# Editing a nanobody against a lichenan-specific phosphotransferase IIB component

The target, lichenan-specific phosphotransferase enzyme IIB component from Bacillota: MIKIMLACSAGMSTSLLVTKMQEAAKEKGVECEIWAISEVNLQSEIEKCDVLLLGPQVRYILSKAKDLAAPHGIPVEVINMMDYGRCNGKAVLERALELKK

The starting nanobody, numbered sequentially along its chain: DVQLVESGGGLVQAGGSLRLSCAASGFSIGDHVMYWGRQAPGKGREWVSGIDPFDGSTAYASSVKGRFTISRDNAKNTLYLQMNNLKPEDTALYYCVKIREDLSEEVLSEDDYYYWGQGTQVTVSS

A model of the two together, with the target as the first chain:
Amino acid sequence: MIKIMLACSAGMSTSLLVTKMQEAAKEKGVECEIWAISEVNLQSEIEKCDVLLLGPQVRYILSKAKDLAAPHGIPVEVINMMDYGRCNGKAVLERALELKK
Amino acid sequence: DVQLVESGGGLVQAGGSLRLSCAASGFSIGDHVMYWGRQAPGKGREWVSGIDPFDGSTAYASSVKGRFTISRDNAKNTLYLQMNNLKPEDTALYYCVKIREDLSEEVLSEDDYYYWGQGTQVTVSS
């Protein structure tokens, strides 16, 4: 089971995207746990995931997020802007799975 | 009180150009990822372009890349789409989009994720 965490600027602003990713995971037959957090909780939550994806709105924390993730071997990437906007859960999921490989 | 008002649409011959504007109120356009979308009659919504508030990077759908340019003027709180070399298939209602970032864990519908303008019609004749 792969644990994928999304970080955003406010609460659950990515909740539709998470739902679309969960739908894509079910369709692919891949066992995943997918959830979102506010970026202010990143330090306390980082150890819970295998992959960290950042919403475009919090791109400015990319360097800090990589520093927090590095001791745990967790890849970090900013979500593609167009995939984020259209809530393309399949594309975002596929990228997260590629990062973990 | 988020409001998005598009303008600048019209009838233009193929090969022509138009510049669309989106006047925003209720938030600062420079603090958010902003998008242009379009919807042709009887078709689903297509996301055309986006612009990142922090580094100013832009992205485009393959169908418009090289022909359309997204930009913004933060002082006027206005988003723009410069459309060049227009084709009949670009005919659509064009609207600007902001994602709602204040949502809680519950989302009742897809429309709850977005603020949209009413749109501005672009019609490209052959």

Nothing here is measured in a lab: every structure and every effect is a computed prediction.

1. What does G50->L do in the binder's CDR2? The variant is predicted to bind far worse and is dropped. Glycine only grazes target M81 and M82, and with leucine the nanobody has no reliable placement on the target. Glycine lacks a side chain, so a likely explanation is that leucine finds no room here.

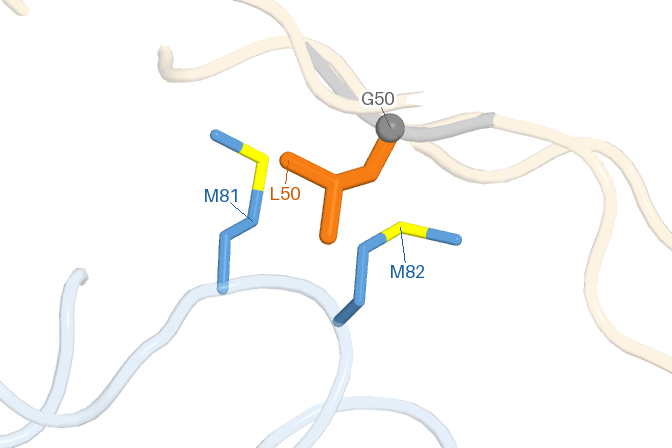
G50->L overlaid on the parent's pose near target M81 and M82, with the old residue gray, the new one orange and target residues blue. Only one of the repeated predictions is pictured each time, with dashes for its possible hydrogen bonds; the text follows the consensus of the predictions, so the two can differ.

2. How does F54->L + S104->K, in CDR2 and CDR3, compare with the parent sequence? The predicted effect is strongly negative, so neither edit stays. Binder F54 rests against target Q57 and Y60, while S104 only brushes target M12 and S15. The variant yields no trustworthy complex. Losing the broad aromatic face may be the cause, but the added lysine could also be responsible.

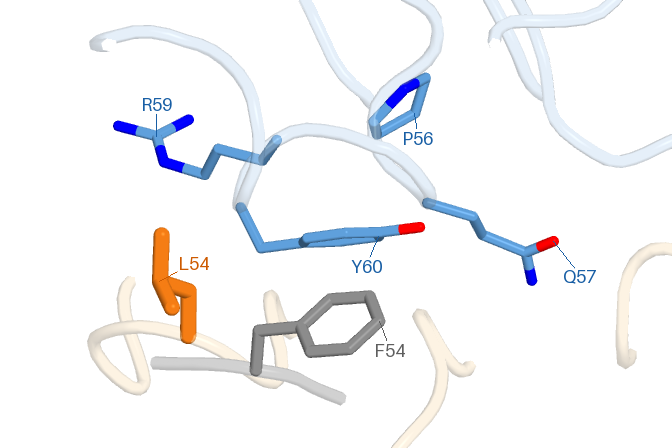
F54->L beside target Q57, R59 and Y60.

3. What follows from Y35->W + R100->M, in CDR1 and CDR3? This pair is predicted to bind much worse and is discarded. Binder Y35 lies against target M81, M82 and G85 and hydrogen-bonds to the backbone of M81 and G85, whereas R100 hardly reaches target S13. The variant's position is uncertain. Tryptophan is bulkier and lacks tyrosine's hydroxyl, making it the likelier cause, though the edits are not separated.

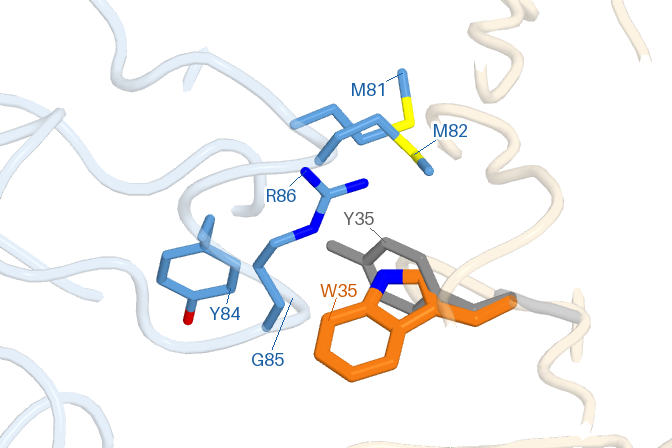
Y35->W superimposed on the parent's pose among target M81, M82 and G85.

4. What happens with Y113->R in CDR3? The variant is predicted to bind better and becomes the parent sequence. Tyrosine simply leans on target L16. Arginine keeps that contact, adds target C87 and hydrogen-bonds to the backbone of target Y84 and G85. Its long side chain ends in a group well suited to donating bonds to backbone carbonyls, which probably explains the gain. Binder D52 and F54 also settle against target R59.

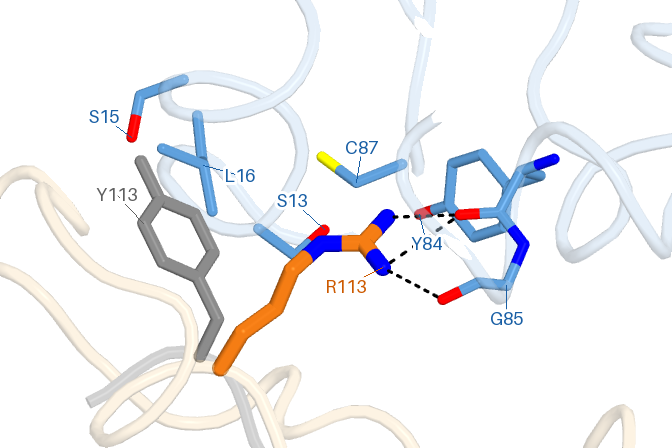
Y113->R with target L16, Y84, G85 and C87.

5. Does L103->W + E110->L, both in CDR3, change anything? Predicted binding is about the same, and the parent sequence stands. Binder L103 skims target M12 in this parent, and tryptophan instead meets target A10. Binder E110 is only loosely near target L16 and R86, while leucine sits against L16 and C87. However, binder V107 loses a backbone hydrogen bond to target S15, perhaps offsetting the added hydrophobic contact.

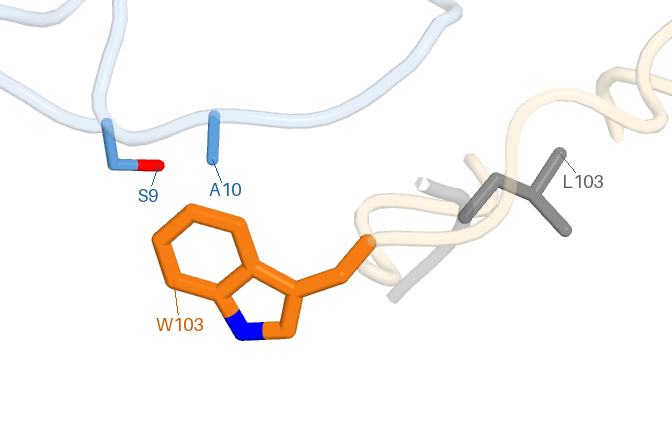
L103->W near target S9 and A10.

6. What about S109->V in CDR3? The predicted effect is neutral, and the edit is not kept. Serine and valine both make only glancing contact with target L16, so the more hydrophobic side chain seems to have little to bury against. Elsewhere, binder F54 slips off target R59 without evident cost.

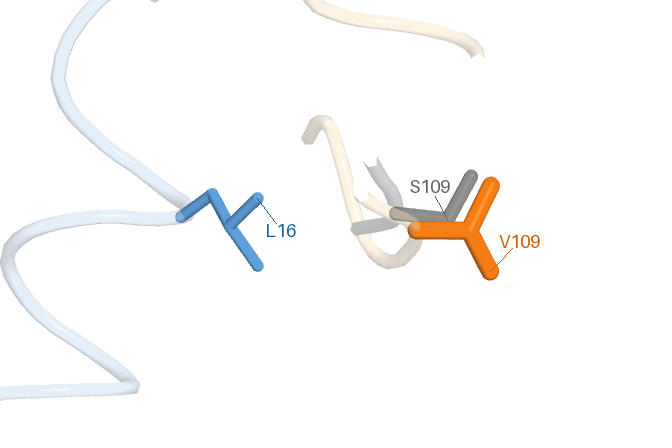
S109->V next to target L16.

7. How does D31->T + F54->W, in CDR1 and CDR2, fare? The predicted effect is positive, and both edits enter the parent sequence. Binder W54 keeps phenylalanine's contacts with target Q57, R59 and Y60 and adds a hydrogen bond to the Q57 backbone. Binder T31 only brushes Q57, losing the backbone hydrogen bond that D31 makes. Tryptophan offers an aromatic face plus a ring NH, a plausible source of the gain, but neither edit is tested alone.

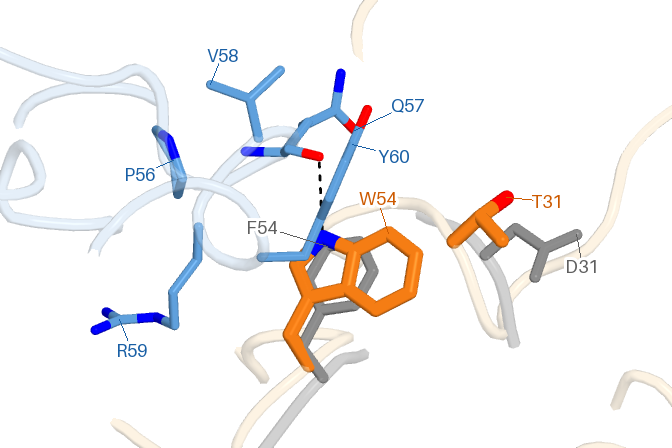
D31->T + F54->W around target Q57, R59 and Y60.

8. What comes of Y35->K + D52->H, in CDR1 and CDR2? The variant is predicted to bind far worse and is set aside. Binder Y35 bonds to the backbone of target M81 and G85, and D52 touches M81 and forms a salt bridge with target R59. No dependable complex emerges after the edits. Lysine brings charge to a methionine-rich patch and histidine removes the negative partner for R59, so either could be harmful.

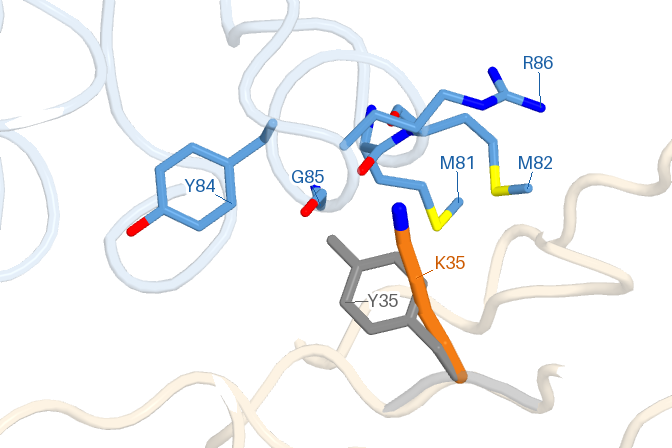
Y35->K laid onto the parent's pose near target M81, M82 and G85.

9. And I99->L + Y114->R, both in CDR3? The predicted effect is sharply negative, leaving the parent sequence unchanged. Binder I99 contacts target Y84, while Y114 covers target G85 and hydrogen-bonds to its backbone. The variant cannot be placed with confidence. Shifting the branch point at 99 may spoil a close fit, or a flexible, charged arginine may be a poor substitute for the ring at 114.

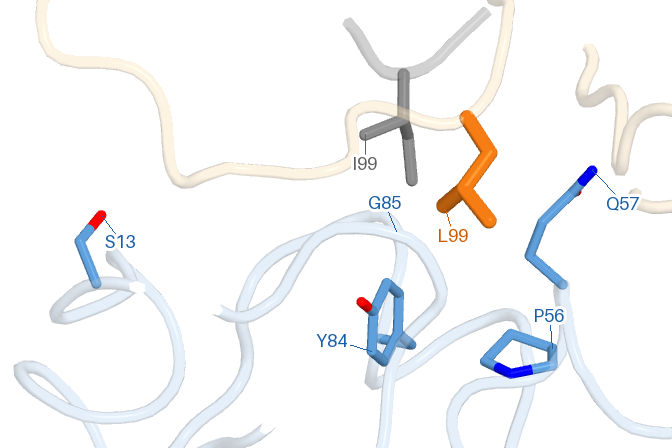
I99->L with target Q57, Y84 and G85.

10. Where does Y35->H + D55->E, in CDR1 and CDR2, lead? It is predicted to bind much worse and is dropped. Histidine is shorter than the tyrosine that spans target M81, M82 and G85. Glutamate keeps the charge of binder D55, which forms a salt bridge with target R59, but lengthens its reach. The resulting complex is too uncertain to interpret. Every replacement of Y35 accompanies a large loss, suggesting tyrosine fits especially well, although each comes with another edit.

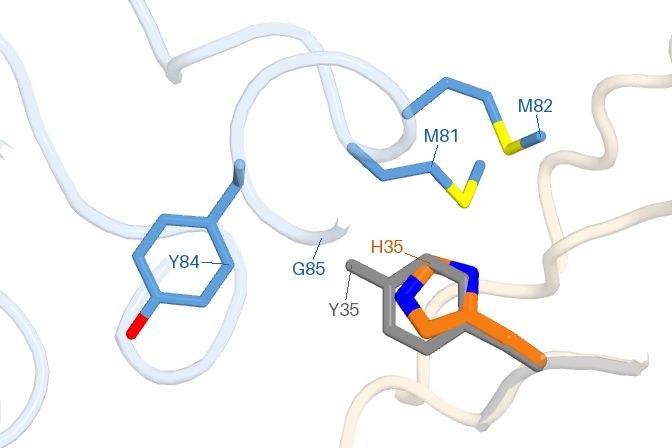
Y35->H placed on the parent's pose beside target M81, M82 and G85.

11. What does V107->T + R113->K do in CDR3? The predicted effect is strongly negative, and the parent sequence stays. Binder V107 rests on target L16, but the more polar threonine holds no stable contact. Lysine at 113 touches L16 while giving up arginine's contact with target C87 and its bonds to the Y84 and G85 backbone. Binder Y114 also stops lying against G85. Positive charge alone appears insufficient at 113, though threonine may share the blame.

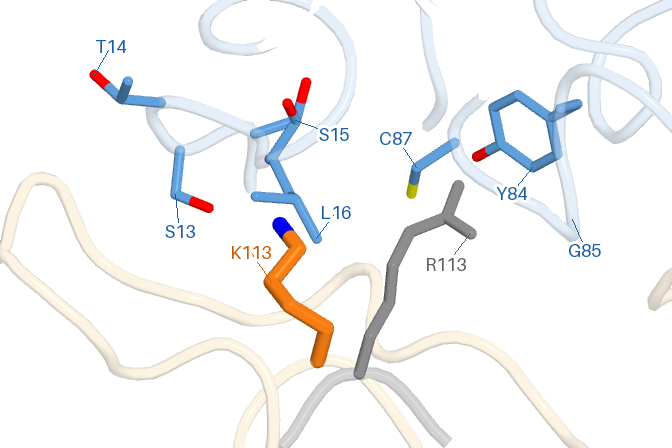
R113->K among target L16, Y84, G85 and C87.

12. How does I51->L + Y114->F, in CDR2 and CDR3, turn out? This variant is predicted to bind better and becomes the parent sequence. Either residue at 51 only grazes target M81. Phenylalanine at 114 gives up tyrosine's hydrogen bond to target G85 but lies against both Y84 and G85. Binder W47, in the framework, now bonds to the G85 backbone, while Y35 ceases to. At target Q57, binder T31 gains a backbone hydrogen bond and I99 gains contact, while V33 no longer presses against it. The ring seems more important than the hydroxyl at 114, but the gain belongs to the pair.

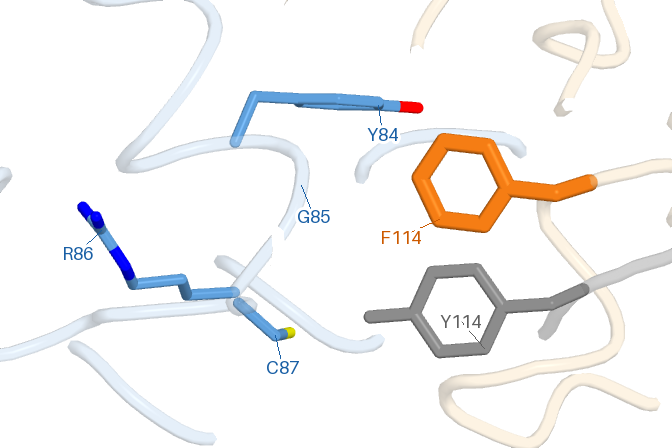
Y114->F beside target Y84 and G85.

13. What is the effect of E110->R + R113->W in CDR3? The pair is predicted to bind far worse and is discarded. In this parent, binder E110 touches target L16 and C87 and forms a salt bridge with K20. Arginine instead lies along target R86 and bonds to its backbone. Tryptophan at 113 contacts target L16, L17 and C87 but loses the bonds to Y84 and G85. Binder I99, L103 and E106 lose contacts too. The new contacts apparently cannot replace the lost polar pairings.

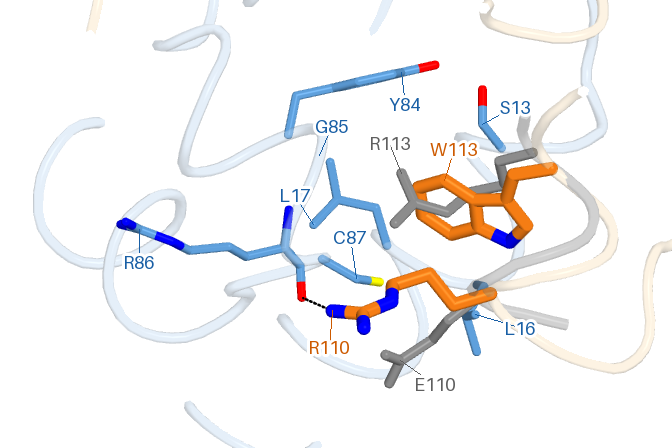
E110->R + R113->W with target L16, L17, Y84, G85, R86 and C87.

14. What about R113->N + F114->M, both in CDR3? The predicted effect is negative, so neither is kept. Asparagine only skims target S13, L16 and C87, probably too short to make arginine's backbone bonds. Methionine finds no lasting contact where the ring meets target Y84 and G85. The shifts at binder T31, V33, Y35, W47 and I99 seen in variant 12 also reverse, hinting that they depend on F114.

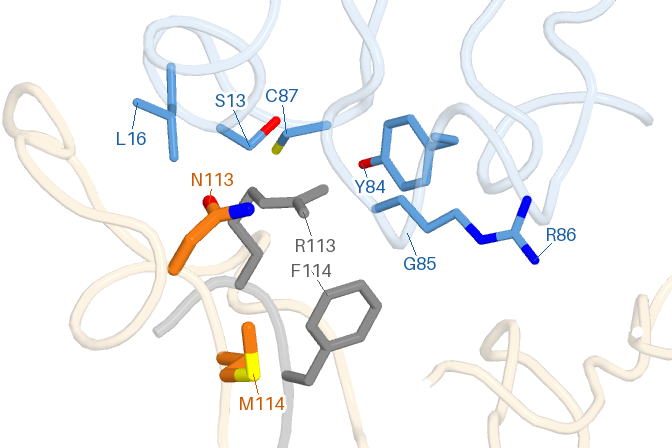
R113->N + F114->M near target L16, Y84, G85 and C87.

15. How does E110->M in CDR3 compare? It is predicted to bind worse and is not carried forward. Methionine keeps contact with target L16 and C87 and adds R86, but cannot form the salt bridge with K20. Binder R113 gains contact with L16, while E106 leaves target M12 and F114 leaves target Y84. The lost charge pair probably matters here. Leucine at 110 is tolerated in variant 5, but that parent has no such bridge to lose.

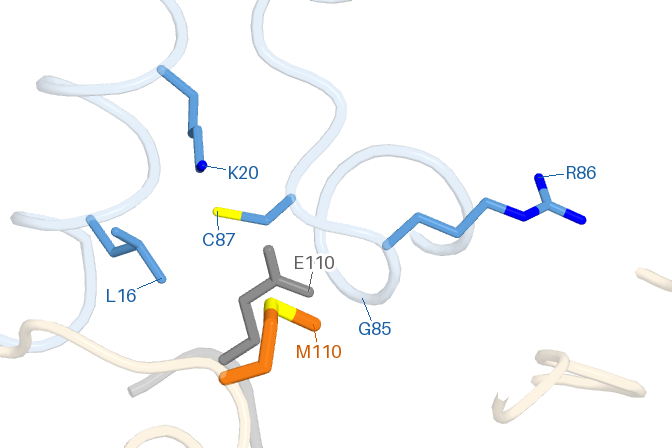
E110->M with target L16, K20, R86 and C87.

16. What happens with E101->D + S104->P in CDR3? Predicted binding is essentially unchanged, and the parent sequence remains. Binder E101 hydrogen-bonds to target Q57 and, through its backbone, to target S9. The shorter aspartate only brushes target S9, A10 and G11. Proline at 104 loses serine's faint contact with target M12. Binder I99 meets M12 as E106 leaves it, and L103 gains a backbone-to-backbone bond with G11, so the loop may compensate by rearranging.

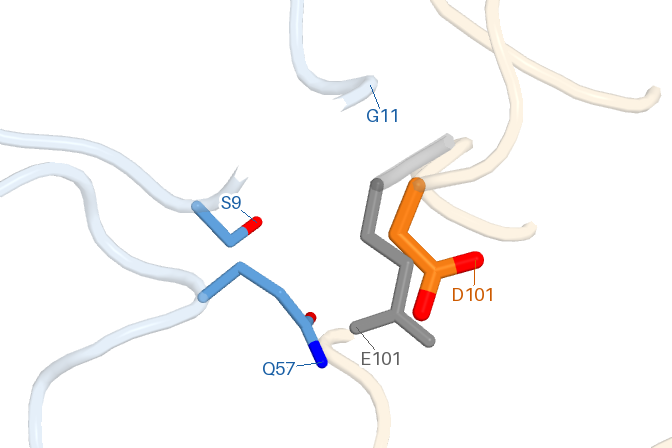
E101->D near target S9, G11 and Q57.

17. What does D55->P do in CDR2? The predicted effect is negative, and the edit is dropped. Aspartate lies against target R59 in a salt bridge, whereas proline scarcely reaches it. Binder W54 gains a backbone hydrogen bond to R59, but I99 loses contact with target Q57. The missing charge is a likely cause, and proline may also constrain the loop.

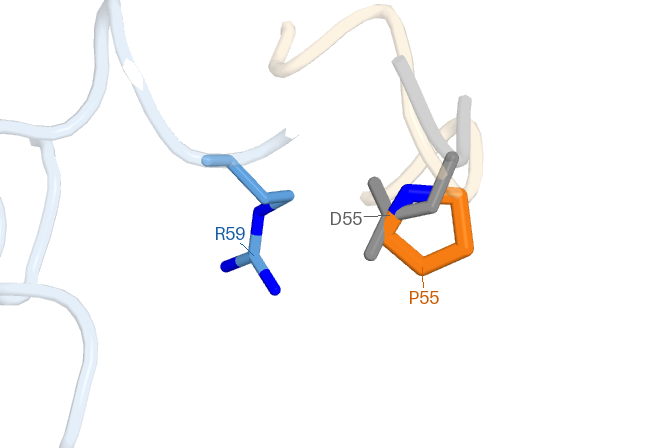
D55->P next to target R59.

The best design is variant 12, which carries D31->T + I51->L + F54->W + Y113->R + Y114->F. It is predicted to bind far better than the starting nanobody, with a confidently modelled interface.

Its sequence: DVQLVESGGGLVQAGGSLRLSCAASGFSIGTHVMYWGRQAPGKGREWVSGLDPWDGSTAYASSVKGRFTISRDNAKNTLYLQMNNLKPEDTALYYCVKIREDLSEEVLSEDDRFYWGQGTQVTVSS

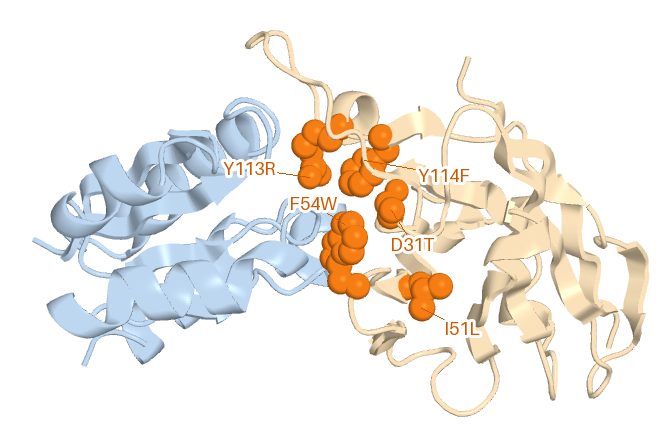
The whole final complex, with the target pale blue, the binder pale orange and side chains that differ from the start as orange spheres.

Along target M81 to C87, the predictions favor close-fitting rings and backbone hydrogen bonds, supplied by binder Y35, W47 and F114, with I99 against target Y84. Arginine at 113 is the only gain traced to a single edit, and it reaches the backbone of target Y84 and G85. Around target Q57, R59 and Y60, they favor a large aromatic at binder 54, flanked by D52 and D55 to pair with R59. Glutamate at binder 110 suits target K20.

The predictions argue against bulk at binder 50 and against removing the charge at 55 or, once it pairs with K20, at 110. Replacing Y35 or R113, or losing the ring at 54 or 114, also looks costly, although that evidence comes from paired edits. The changes tried at binder 101, 103 and 109 appear tolerated, but bring no predicted gain.